# Nanobody mutations against an MmyB-like ligand binding domain

The target is the MmyB-like transcription regulator ligand binding domain-containing protein from Nocardia.

Target sequence: MPHTAMVSQSGLRVPTTRSIGEEPRGAELSVLQGFPYPAAYRTPATCDVVATNTAFAEMFPGLEPGTNLLTWMLLDPMARCVLVEWEVEAQLLVQRFRKSVPQAESGRIEEILTLCRRAPDWDRLWGEEIRVPDTAQRLLLVRDAETGLERAMYAHTFGFEAPPRPWLLYTLVPAT

Starting nanobody, numbered sequentially along the chain: EVQLVESGGGLVQAGGSLRLSCVASGITVSKHVMAWYRQPPGNERDWVATIFRDFTDYADSVKGRFTVSRDNAKNTLYLQMNSLEPEDTATYYCWDATKRIWGQGTLVTVSS

All structures and effects on binding here are computed predictions, not measurements.

## Trial 1: T98N

T98, in the binder's CDR3, only grazes target M78 and E146. All told, the T98N variant is predicted to bind more strongly than the starting design, and it becomes the current lead.

N98 forms a hydrogen bond to the backbone of A145 in a target loop, while binder Y37 loses its bond to the backbone of target L75. The longer amide side chain probably reaches a partner that threonine cannot.

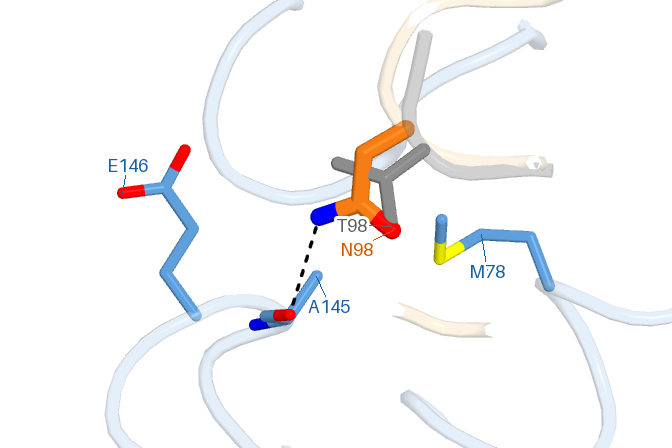
T98N beside target M78, A145 and E146, with the old side chain gray, the new one orange and target residues blue. Here and below, any dashes link polar atoms that lie close in one sampled model; the discussion ignores those that don't recur across predictions.

## Trial 2: R100P

Binder R100, also in CDR3, lies against target G62 and makes a salt bridge with target D76. If R100P is applied, predicted binding falls sharply, so R100 stays.

The variant finds no reliable placement on the target. Proline cannot form the salt bridge and also constrains the backbone, and either could be responsible.

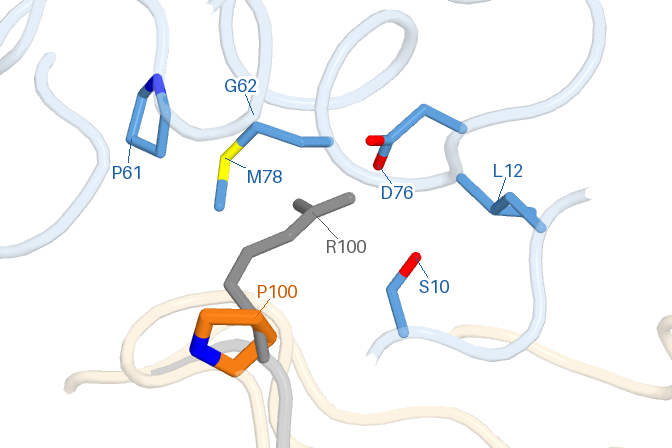
R100P in an overlay with target S10, L12, P61, G62, D76 and M78.

## Trial 3: R100K

R100K puts lysine in place of the same arginine, the partner of target G62 and D76. In the prediction this is a large setback, and the current lead is kept.

The binding mode is again uncertain, so positive charge alone appears insufficient. Arginine's longer reach and flat guanidinium group, which can donate several hydrogen bonds, may be what D76 needs.

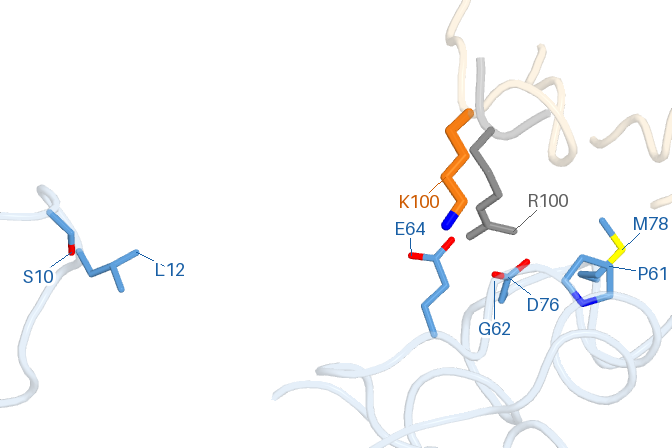
R100K near target S10, L12, P61, G62, E64, D76 and M78.

## Trial 4: R53E

In the binder's CDR2, R53 hydrogen-bonds to the backbone of target E146 and T147 and rests against T147 and G148. The R53E variant shows much poorer predicted binding and is set aside.

No dependable complex emerges. Glutamate brings negative charge toward a stretch of the target that already carries D144 and E146, so repulsion is a plausible cause.

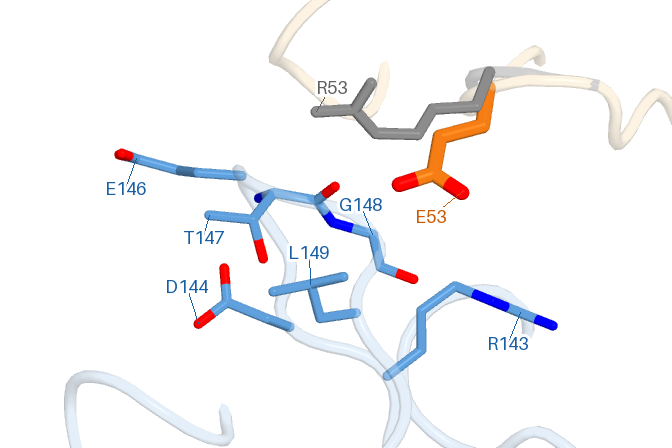
R53E in an overlay with target R143, D144, E146, T147, G148 and L149.

## Trial 5: F52W

Binder F52, in CDR2, packs against target C81, R143 and A145. The F52W variant is expected to associate with the target about as readily as the current lead, so F52 remains.

Tryptophan keeps those contacts, reaches target G148 and hydrogen-bonds to the A145 backbone. Binder N98 meanwhile loses its own bond to A145, so the gain and loss may cancel.

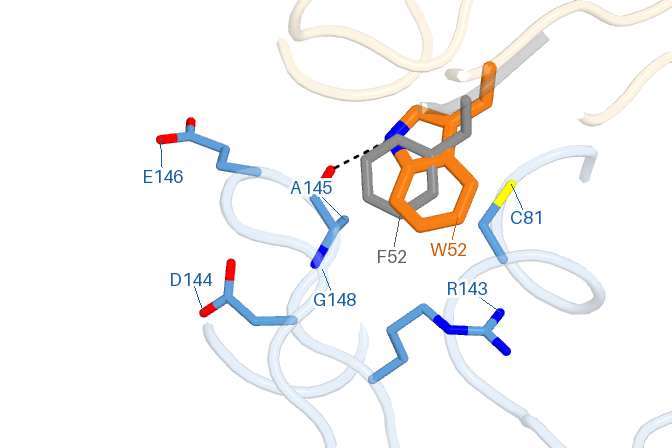
F52W among target C81, R143, D144, A145, E146 and G148.

## Trial 6: A35L

A35, in the binder's CDR1, makes only faint contact with target P77. Overall, the A35L variant is predicted to bind far more weakly, and it is dropped.

The model cannot place this variant with confidence. Leucine's branched side chain may fit poorly beside P77, but there are no trustworthy contacts to confirm that.

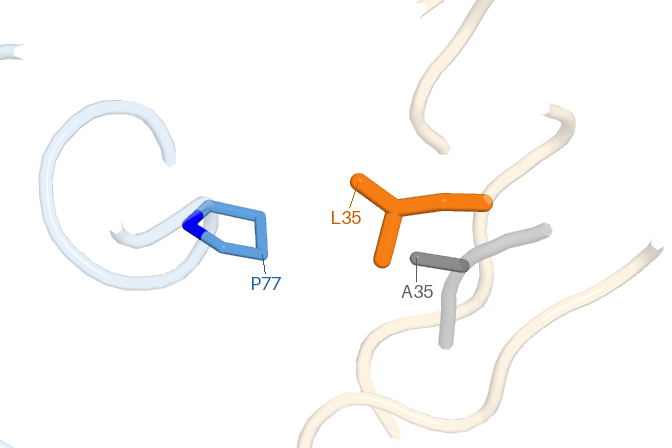
A35L next to target P77.

## Trial 7: A35F

A35F puts an aromatic ring at the same position, where alanine just brushes target P77. With this mutation, computed binding stays roughly flat, and A35 is retained.

F35 packs against target P77 and M78, and the binder shifts. Binder W47 trades target P120 for P77 and binder F55 gains target R143, but binder V33 and Y37 lose P77, and binder D60 comes near the like-charged target D121. These changes seem to offset each other. Since the larger phenylalanine is tolerated, size alone cannot explain the leucine result.

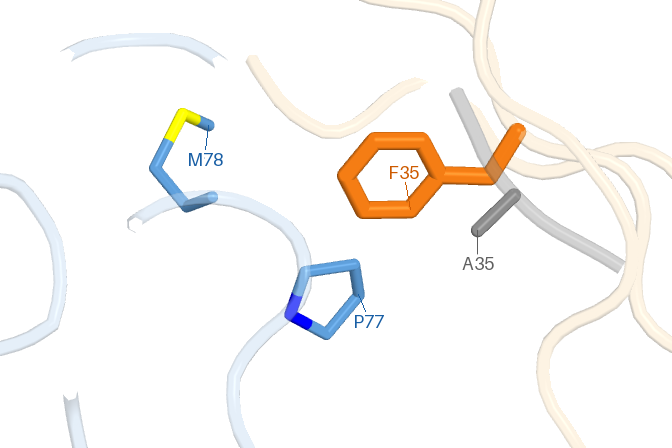
A35F next to target P77 and M78.

## Trial 8: T56I

Binder T56 sits in CDR2 with no persistent target contact. T56I amounts to a neutral change in the prediction and is not carried forward.

Isoleucine makes no lasting contact either, and binder R53 loses its packing against target G148. Position 56 probably lies too far from the target for added hydrophobicity to matter.

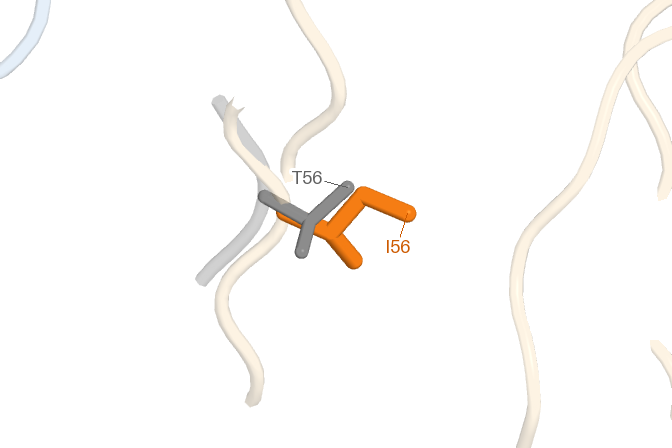
T56I, with no target residue close enough to be drawn.

## Trial 9: A97W

Binder A97, in CDR3, lightly touches target P61 and M78. The A97W variant shows far poorer modelled binding, and the current lead stands.

Its position on the target is unresolved. A bulky indole may crowd this part of the interface, close to the polar contacts made by binder N98 and R100.

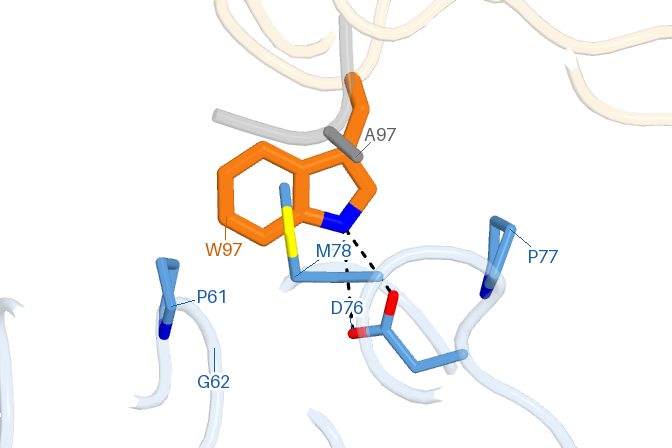
A97W near target P61, G62, D76, P77 and M78.

## Trial 10: R53L

R53L replaces the CDR2 arginine that bonds to the backbone of target E146 and T147 and leans on T147 and G148. The variant is predicted to associate more readily with the target, making T98N+R53L the current lead.

L53 only skims T147 and G148, and the hydrogen bonds are gone. Binder V33 also loses target P77, and binder F55 loses target R80. The contacts do not explain the gain, though leucine may cost less to desolvate and hold still than arginine. The earlier glutamate result therefore more likely reflects added negative charge than lost bonds.

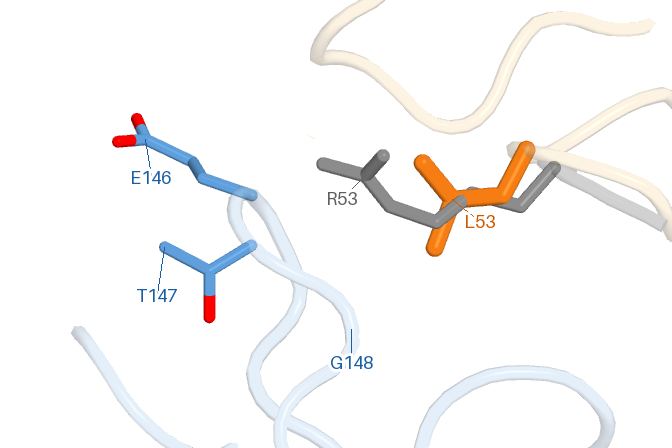
R53L beside target E146, T147 and G148.

## Trial 11: N98D

Binder N98 now packs against target M78 and hydrogen-bonds to the A145 backbone. Taken as a whole, the N98D variant is predicted to bind much more weakly, so asparagine stays.

The modelling settles on no convincing arrangement. Aspartate has nearly the same shape, but it cannot donate a hydrogen bond to a backbone carbonyl, and it brings negative charge near target E146. Both could contribute.

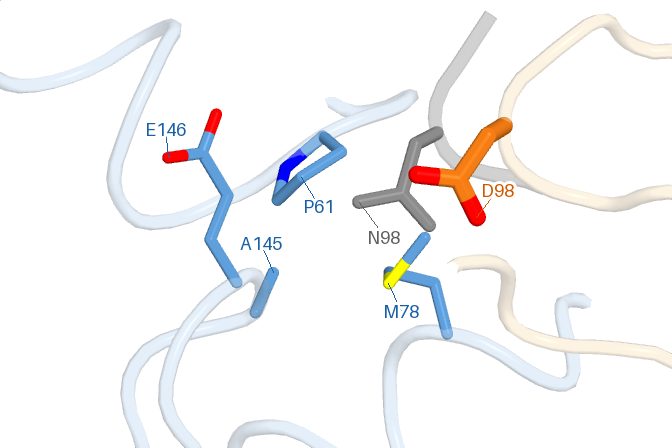
N98D near target P61, M78, A145 and E146.

## Trial 12: F55M

In the current lead, CDR2 residue F55 lies against R143 on a target strand. If F55M is applied, predicted binding goes up, and T98N+R53L+F55M becomes the current lead.

M55 packs against the same arginine, so no new partner accounts for the difference. Flexible methionine may follow the long R143 side chain more comfortably than a rigid ring.

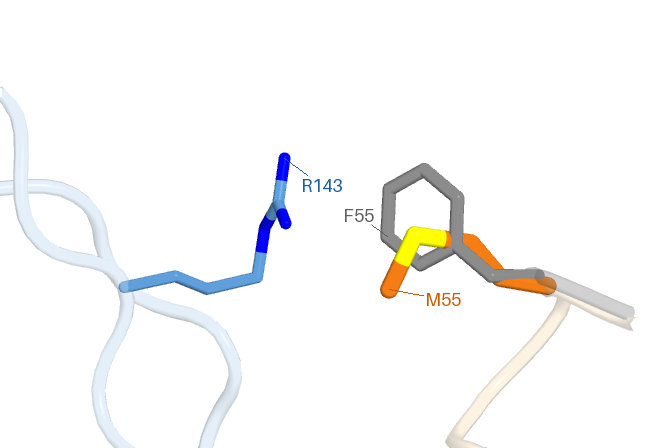
F55M beside target R143.

## Trial 13: L53I

Binder L53 sits loosely against target E146, T147 and G148. The predicted effect of L53I is about neutral, and leucine is kept.

I53 makes similarly slight contact, with target R143 and G148. At such a loosely packed position, the branching of an uncharged side chain seems to matter little.

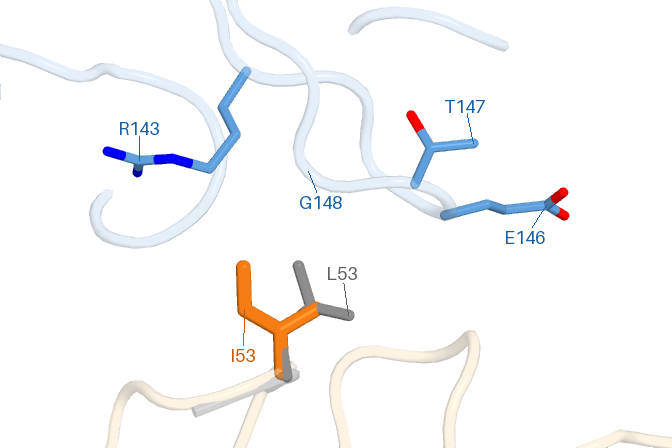
L53I near target R143, E146, T147 and G148.

## Trial 14: A97W

A97W is now tried with L53 and M55 present, where binder A97 still grazes target P61 and M78. The variant shows much poorer predicted binding and is not adopted.

The binder docks differently, with W97 against target E87, V88, Q91 and I130. Both trials of this mutation suggest that the original binding mode has no room for tryptophan here, and the new contacts apparently do not compensate.

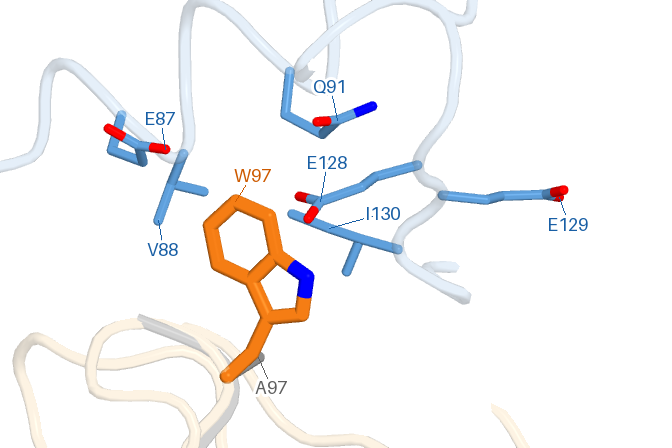
A97W in an overlay with target E87, V88, Q91, E128, E129 and I130.

## Trial 15: V33W

Binder V33, in CDR1, nestles against the target's helical residues M78 and C81. The V33W variant is expected to associate far less readily than the current lead, so valine remains.

No well-defined complex is obtained. Valine probably fills the available space already, leaving an indole to collide with the helix.

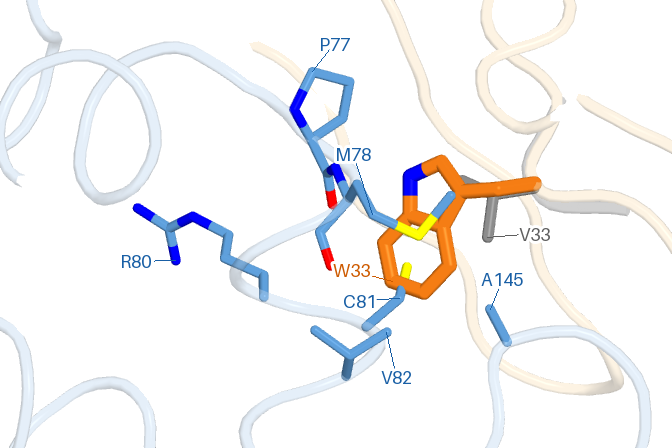
V33W in an overlay with target P77, M78, R80, C81, V82 and A145.

## The resulting design

The best design overall is T98N+R53L+F55M. It is predicted to bind far better than the starting nanobody, and its interface is modelled with confidence.

Final sequence: EVQLVESGGGLVQAGGSLRLSCVASGITVSKHVMAWYRQPPGNERDWVATIFLDMTDYADSVKGRFTVSRDNAKNTLYLQMNSLEPEDTATYYCWDANKRIWGQGTLVTVSS

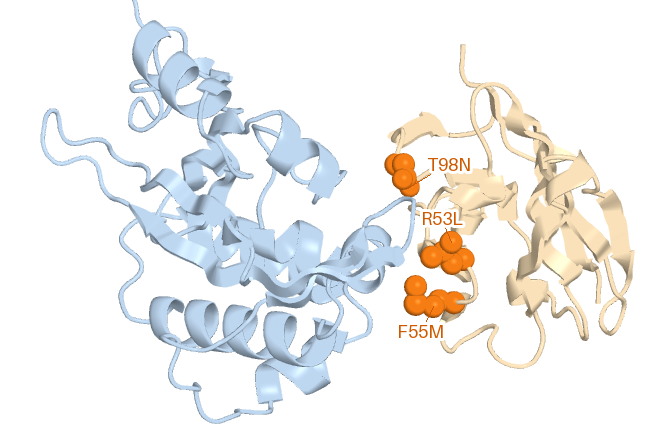
The whole final complex, with the target pale blue, the binder pale orange and the side chains changed by T98N+R53L+F55M as orange spheres.

## What this target wants from a binder

The predictions favor close packing on the target's helical patch, with a compact binder V33 against M78 and C81 and binder T50 and W95 against P77. Binder F52 spans target C81, R143, A145 and E146, and tryptophan there offers no clear advantage. Methionine is preferred over phenylalanine at binder position 55, against target R143.

The favored polar contacts are specific: arginine at binder 100 for target D76, and asparagine at binder 98 for the A145 backbone. Binder E44 adds a salt bridge to target R118, although it, like T50 and W95, was never varied. At binder 53, leucine is preferred over arginine, and isoleucine does about as well.

The predictions argue against acidic side chains at binder 53 and 98, near target D144 and E146. They also disfavor lysine or proline at binder 100, tryptophan at 33 or 97, and leucine at 35. Extra contacts alone are a poor guide, since those made by W52 and F35 come with losses elsewhere and leave computed binding about the same.